Designing a nanobody against a Streptomyces HEAT repeat domain-containing protein

Target sequence: MPLLDDPSGAVVREVAVTLAPSADRLPEAWLRDRLAADRPDHVRKASFRLLSAHRSMARLRCFLDLLDDRDPTLRAAARASLARWAPSDAASAYRALPDEDRARLDTLLDRAAATVGERRVTVLRWYLQASR

Starting nanobody, numbered sequentially rather than by an antibody scheme: EVQLQASGGGLVQAGGSLRLSCAASGSKKYIEFMAWYRQSPGKERELVAKSLPKYYEYADSVKGRFTISNDAAKNTVDLQMNSLKPEDTAVYYCNALVEDKSKPDDKVANVWGQGTQVTVSS

Here is the predicted structure of the unmutated complex.
């Protein structure tokens, strides 16, 4: 959807607010592209809003990826979102991932310990019922 | 060397009740991430109940009959099972994140207990 690419911050913010209840209908890859470090800040923030309302695994990947983001506001929001991340479908959604995607997620979880601590990563893995 | 001990299983007639307990050995504190699973022969282990920081979740097959709770005095998480059916026959396992604050590192471990057999006869 090209609506997130508008130069007006107010327009893009309102589009994201309007789309948030249906965020999981938007392709995750399309949203992640608009979160890339070279995108304008208003586009990145709107994409984060929509990814935060997405399916459980898309949210988790988004938050883990942003832990070392250039924007300190997004880094802080990602940490807070991980602390609250507790979806009821976590284990089934994790098991349903393709093997390559699950391996990449496991790598992100391993790296996250330096930022959020081992305790938080262990809690996240418990929600996923991941083998260690 | 943290272990979980599940206890309270046994043989009971249909319509009866049992209370299972799950305690962590070598620890003075449990944390709120605990679950009960069960496994019948030839089947995969299935979730029965979860204790989470803000709420409890139950499998549809046990809602209204089973209740998960904690006992702060005994440092256990219990599963009260009422109106038992033959279909509830299984080995019941507890699983939890366990913390040992007596150690220099604030470590948390994902541990499983040995099972306790529940058999419900007609």
């Amino acid at each position: 959807m090209p609506l997130l690419d508008d130069p007006s911050g107010a327009v893009v913010r309102e589009v994201a607010v309007t789309l948030a209840p249906s965020a999981d209908r938007l392709p995750e890859a399309w949203l992640r592209d608009r979160l890339a470090a070279d995108r304008p800040d208003h586009v990145r923030k709107a994409s984060f809003r929509l990814l935060s309302a997405h399916r459980s695994m898309a949210r988790l990947r988004c938050f883990l990826d942003l832990l070392d983001d250039r924007d300190p506001t997004l880094r802080a929001a990602a940490r807070a979102s991980l602390a609250r991340w507790a979806p009821s479908d976590a284990a089934s959604a994790y098991r349903a991932l393709p093997d390559e995607d699950r391996a990449r997620l496991d790598t992100l979880l391993d790296r996250a310990a330096a930022t959020v601590g081992e305790r938080r990563v262990t809690v996240l893995r418990w929600y996923l019922q991941a083998s260690r | 060397e943290v272990q979980l001990q599940a206890s309270g299983g046994g043989l009971v007639q249909a319509g009866g009740s049992l209370r299972l307990s799950c305690a962590a050995s070598g620890s003075k504190k449990y944390i709120e991430f605990m679950a009960w699973y069960r496994q019948s022969p030839g089947k995969e282990r299935e979730l029965v109940a979860k204790s989470l920081p803000k709420y409890y979740e139950y499998a549809d097959s046990v809602k209204g009959r089973f209740t998960i709770s904690n006992d702060a005095a005994k440092n256990t998480v219990d599963l009260q099972m009422n109106s038992l059916k033959p279909e509830d026959t299984a080995v019941y396992y507890c699983n939890a994140l366990v913390e040992d604050k007596s150690k220099p590192d604030d470590k948390v471990a994902n541990v499983w207990g040995q099972g306790t057999q529940v058999t419900v006869s007609s």

All structures and binding outcomes here are computed predictions, and none comes from an experiment.

Problem: Is Y55L expected to increase the binder's affinity for the target?

Solution: Yes, an increase is expected. Y55, in the binder's CDR2, only grazes target A86, and the leucine makes no lasting contact, so the contacts do not explain the gain. This variant becomes the current lead.

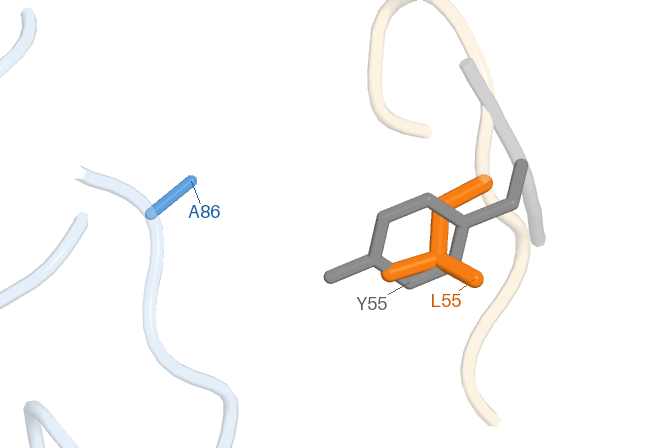
Y55L beside target A86, with the old side chain in gray, the new one in orange and the target in blue. In every panel, a dashed line is a polar contact in that particular model; the text counts only contacts that most of the models share.

Problem: Say we engineer I31G, L97P and N110H into the current lead. Is the prediction a gain, a loss or no real change in binding?

Solution: A large loss. In the lead's CDR3, L97 rests against target V123 and W126, and N110 brushes W126, while I31 in CDR1 has no stable contact. The variant cannot be placed reliably on the target. Proline may remove a hydrophobic contact and distort the backbone, but the three swaps cannot be judged separately. None is kept.

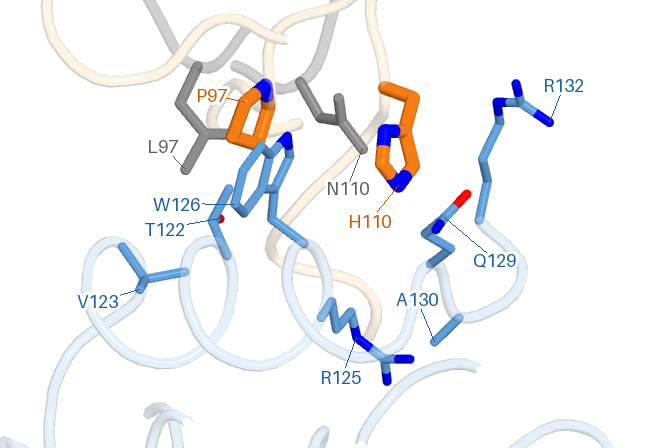
L97P and N110H with target residues including V123, W126 and Q129.

Problem: Do F33K, L97K and N110Y together affect how the nanobody binds?

Solution: They seem to: predicted binding weakens sharply, and the lead stays. Binder F33, in CDR1, shares target V123 and W126 with binder L97, while N110 lies at the edge of that tryptophan. No dependable complex emerges for the variant, plausibly because two charged lysines are a poor match for a nonpolar patch.

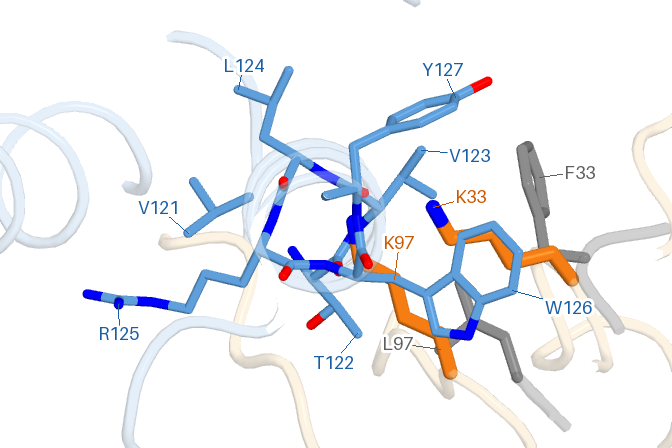
F33K and L97K with the target stretch from V121 to Y127.

Problem: Is the variant with F33T, E57D and L97S a predicted improvement over the current lead?

Solution: No, it is a step backward, and the binder sits differently. Its residues 33 and 97 both leave target W126: T33 keeps V123 and hydrogen-bonds to target R119, and S97 also lies against R119. In CDR2, residue 57 trades target S88 for A130 and a hydrogen bond to the S131 backbone. These new contacts apparently fail to repay the lost packing on the tryptophan.

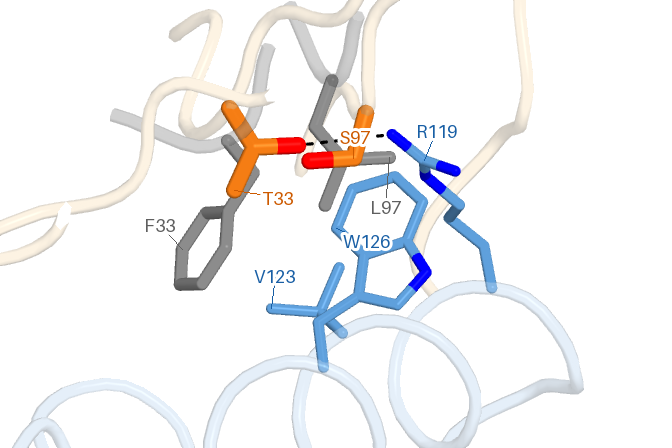
F33T and L97S with target R119, V123 and W126.

Problem: What is the net effect on binding when the current lead receives F33N, E99D and V108L?

Solution: A net gain is predicted, and this variant takes the lead. Binder N33 keeps the contact with target W126 but gives up V123. In CDR3, the shorter D99 preserves the salt bridge to target R119, and L108 rests on R119 where valine meets both R119 and T122. Elsewhere, binder A35 gains contact with W126 as binder L52 loses it, and framework Y37 reaches target A130 and hydrogen-bonds to the Q129 backbone. No single swap can be credited, but position 33 evidently need not be aromatic.

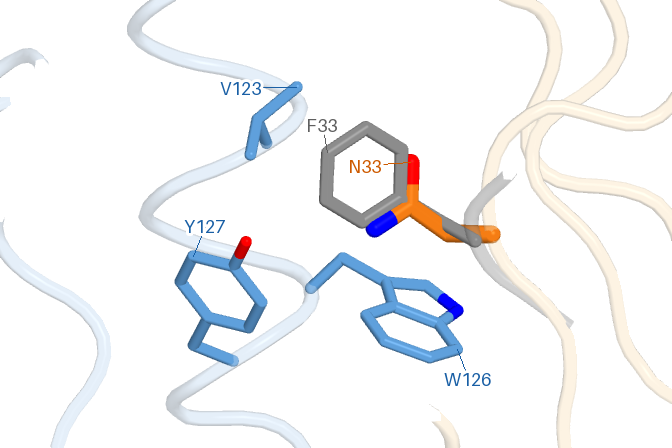
F33N with target V123, W126 and Y127.

Problem: Are D99E, L108T and N110R expected to raise affinity?

Solution: No; a large decrease is expected, with no credible bound arrangement. In the current lead, D99 and L108 engage target R119, and N110 hydrogen-bonds to target Q129. Glutamate at 99 forms the salt bridge in earlier designs, so suspicion falls more on the smaller, polar T108 or on R110, which brings bulk and positive charge to an arginine-rich surface.

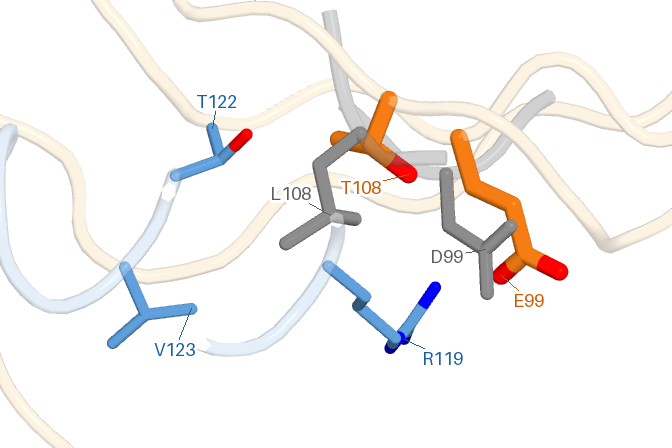
D99E and L108T with target R119, T122 and V123.

Problem: Say we make E57D alone. Gain, loss or no real change in modelled binding?

Solution: No real change. Binder E57 lies against target S88, and aspartate, with the same charge but one carbon shorter, hardly reaches it. That contact seems to contribute little. The lead keeps E57.

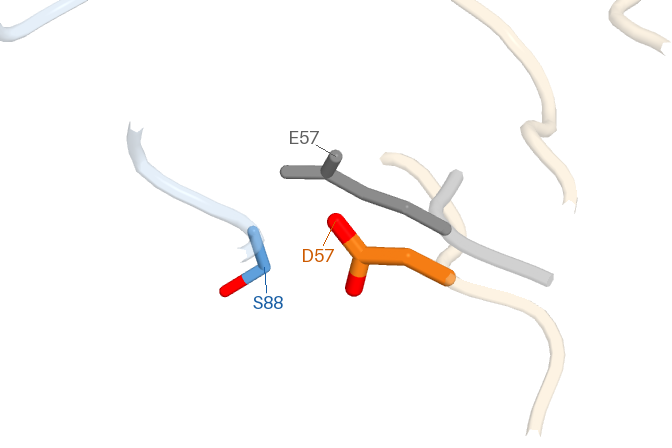
E57D beside target S88.

Problem: Tell me whether N95K, A96W and K107H, all in CDR3, affect binding.

Solution: They seem to: computed binding is far weaker, and the swaps are dropped. In the lead, N95 hydrogen-bonds to target W126 and Q129, A96 skims W126, and K107 forms a salt bridge with target E118. The variant's placement is too uncertain to read contacts from. Lost hydrogen bonds, a lost charge pair and crowding by the new tryptophan are all possible causes.

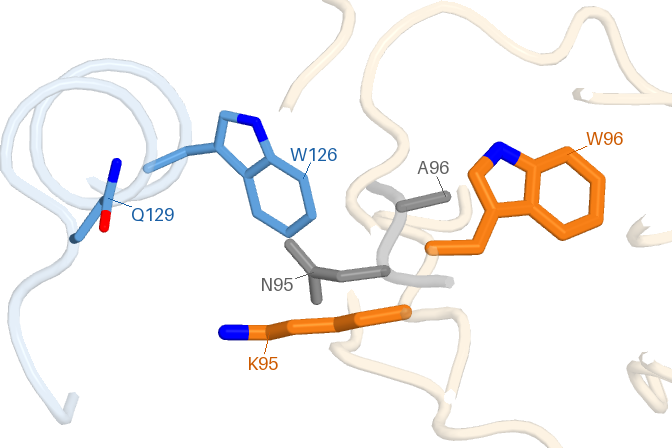
N95K and A96W with target W126 and Q129.

Problem: Is the L108F variant an improvement over the current lead?

Solution: No, it is predicted to be a long step backward. The phenylalanine keeps leucine's contact with target R119 and adds T122. However, binder Y37 loses target A130 and its hydrogen bond to the Q129 backbone, and binder R45 comes off target R132. The larger ring may lever the framework away, so an extra local contact can be costly elsewhere.

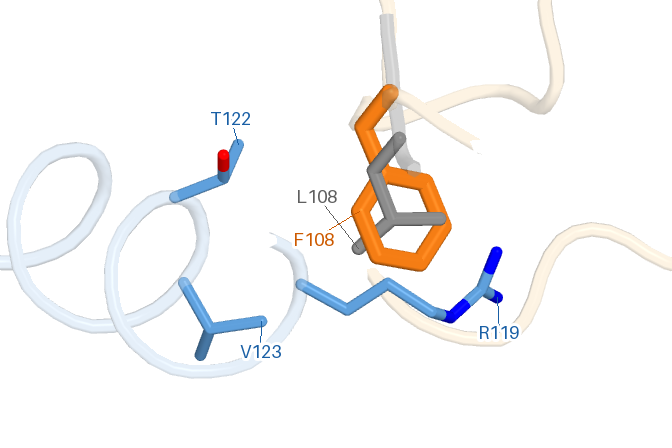
L108F with target R119, T122 and V123.

Problem: What is the net effect of adding E57A, D99Y and D106T to the current lead?

Solution: A net loss in predicted binding. The CDR3 aspartates D99 and D106 each form a salt bridge with target R119, which their neutral replacements scarcely reach. The bridge from binder K107 to target E118 also goes, and A57 retains only a faint contact with target S88. Removing both negative charges beside the arginine is the likeliest cause.

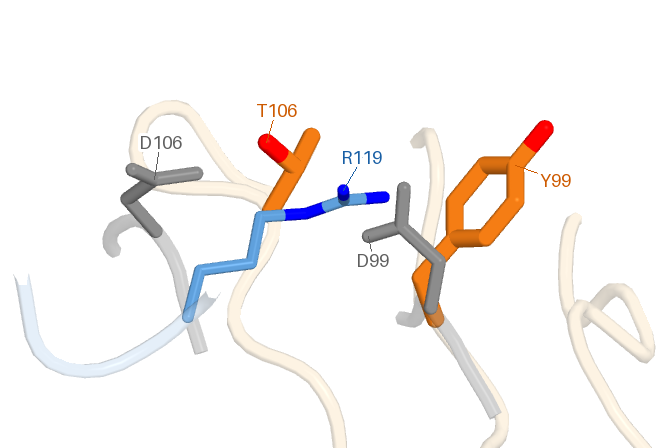
D106T and D99Y around target R119.

Problem: Should we expect L52I, E57D and L108A to increase affinity?

Solution: No; a steep decrease is expected, and the binder shifts. In CDR2, residue 52 moves from target S88 and Y127 to W126 and Y127, and residue 57 leaves S88 for the fringe of target R95. Binder A108 meets target T122 instead of R119. Binder N33 and L55 gain contacts, but binder K63 approaches the like-charged target R95. Also lost are the links from binder E32, A35 and Y37 to target R119, W126 and Q129, respectively. Since E57D alone is neutral, the other two swaps are the stronger suspects.

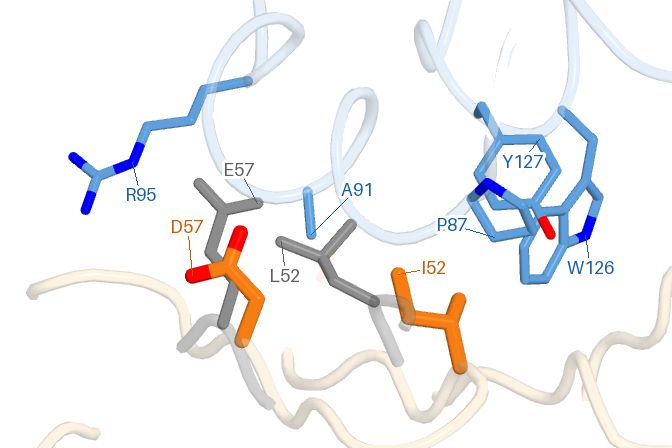
L52I and E57D with target P87, A91, R95, W126 and Y127.

Problem: Suppose the binder carries N33D, D99G and L108S. Gain, loss or no real change?

Solution: A heavy predicted loss, with no trustworthy model of the complex. The swaps remove the lead's acid at 99 and leucine at 108, both partners of target R119, and put a charge where N33 meets target W126. Any of these could contribute.

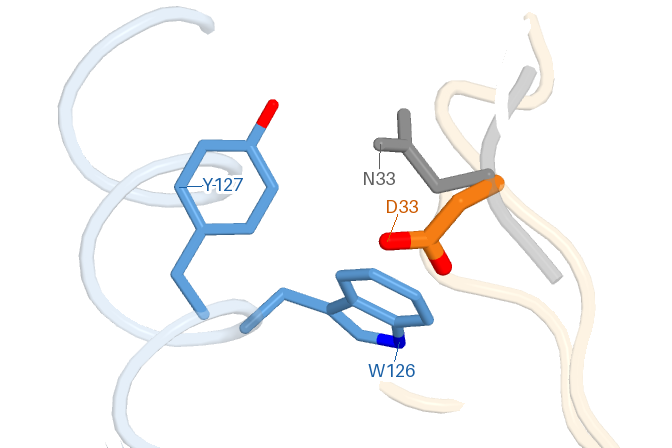
N33D with target W126 and Y127.

Problem: Does N95R alone affect how the binder holds the target?

Solution: It seems to: modelled binding weakens greatly. The arginine lies against target W126 but lacks asparagine's hydrogen bonds to W126 and Q129, and its charge sits near target R132. Binder L55 gains target S88, yet binder Y37 loses its hold on Q129 and A130, and binder E44 loses its salt bridge to the target's own R95. Together with the variant containing N95K, this suggests that the site suits a compact, neutral hydrogen-bonding group better than a long cation.

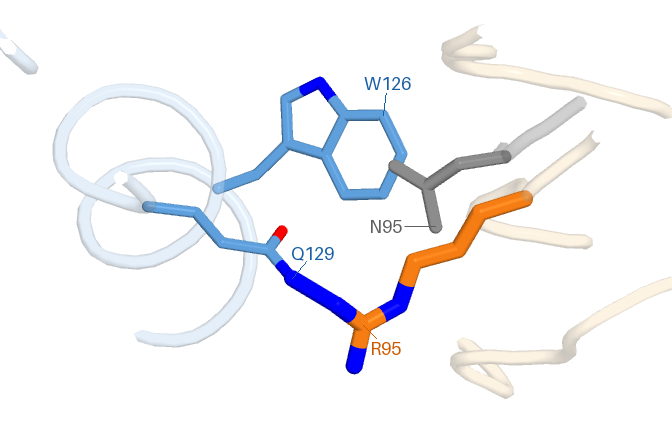
N95R with target W126 and Q129.

Problem: Does the variant with E32T, D106I and A109L improve on the current lead?

Solution: No, it is predicted to be on par, and the lead is unchanged. Binder E32, in CDR1, and D106 both give up salt bridges to target R119, while residue 109 has no settled contact either way. Binder L108 picks up target T122 as L97 releases it, and binder R45 and K107 lose target R132 and E118. These charge pairs look dispensable here, which points to D99 as the more important acid in the earlier variant with D99Y and D106T.

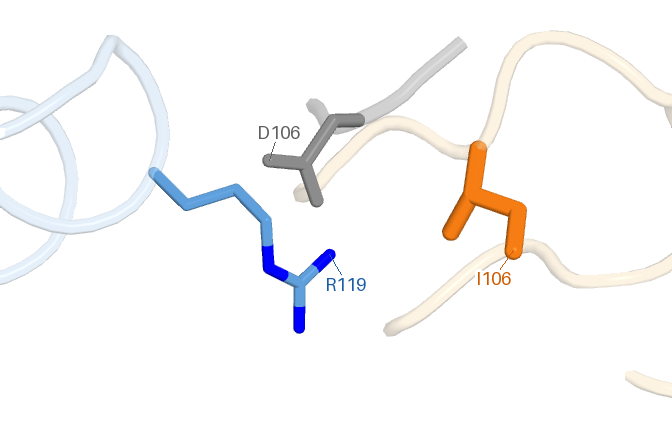
D106I beside target R119.

Problem: What is the net effect on binding of the CDR2 swaps L52S, Y56L and E57A?

Solution: A net gain is computed, making this the current lead. Binder L52 touches target S88 and Y127, whereas S52 fits against W126 and Y127 and hydrogen-bonds to the tyrosine. Residue 56 has no persistent contact before or after, and A57 largely lets go of target S88. Binder L55 now settles on S88 and Y127, while binder A35, P53 and K107 lose target W126, A86 and E118, respectively. A small hydroxyl side chain may let the loop fit better around Y127, though no variant tests the serine alone.

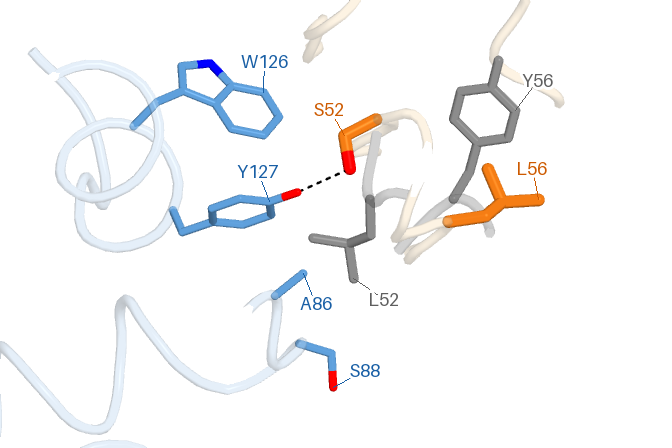
L52S and Y56L with target A86, S88, W126 and Y127.

Problem: Are the CDR1 swaps Y30S, E32T and M34G expected to increase affinity?

Solution: No; no change is expected, and they are not carried forward. With old or new side chains, binder residue 30 has no steady partner, 32 only grazes target R119, and 34 only grazes target W126. Such marginal contacts probably leave little to gain or lose.

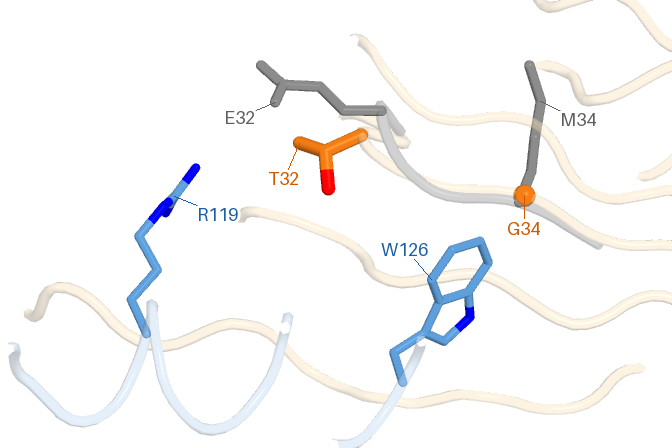
E32T and M34G with target R119 and W126.

The best design carries F33N, L52S, Y55L, Y56L, E57A, E99D and V108L. It is predicted to bind far better than the start, and its interface is modelled with confidence.

Final sequence: EVQLQASGGGLVQAGGSLRLSCAASGSKKYIENMAWYRQSPGKERELVAKSSPKLLAYADSVKGRFTISNDAAKNTVDLQMNSLKPEDTAVYYCNALVDDKSKPDDKLANVWGQGTQVTVSS

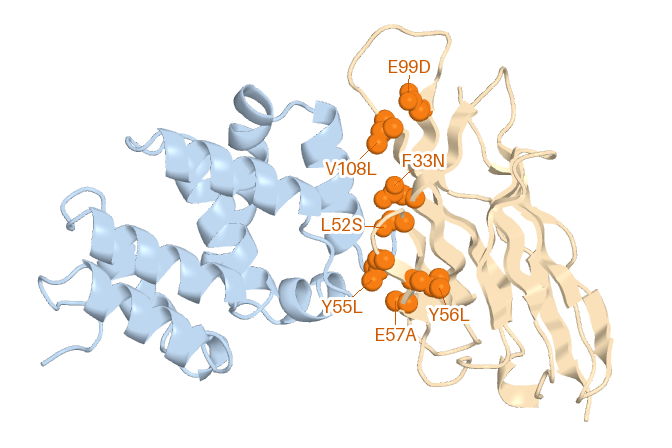
The final complex, with the target in pale blue, the binder in pale orange and side chains that differ from the start as orange spheres.

The predictions favor a binder that surrounds target W126 with a mix of nonpolar and small, neutral polar side chains. Binder L97 supplies hydrophobic packing on target T122, V123 and W126, and N33 rests on the tryptophan. Binder N95 and K50 hydrogen-bond to W126 and Q129, and N110 to Q129. At neighboring target Y127, the preferred combination has serine at binder position 52 and leucine at 55. Target R119 appears best served by an acid at 99 and a medium-sized aliphatic residue at 108. The framework contributes too, with Y37, R45 and W112 covering the target's C-terminal residues and E44 pairing with target R95.

The clearest things to avoid, each predicted from a single swap, are arginine at binder position 95 and phenylalanine at 108. Combined swaps also argue, less directly, against a charge at 33, proline or polar residues at 97, losing the acid at 99, small or polar residues at 108, and bulkier replacements for N110.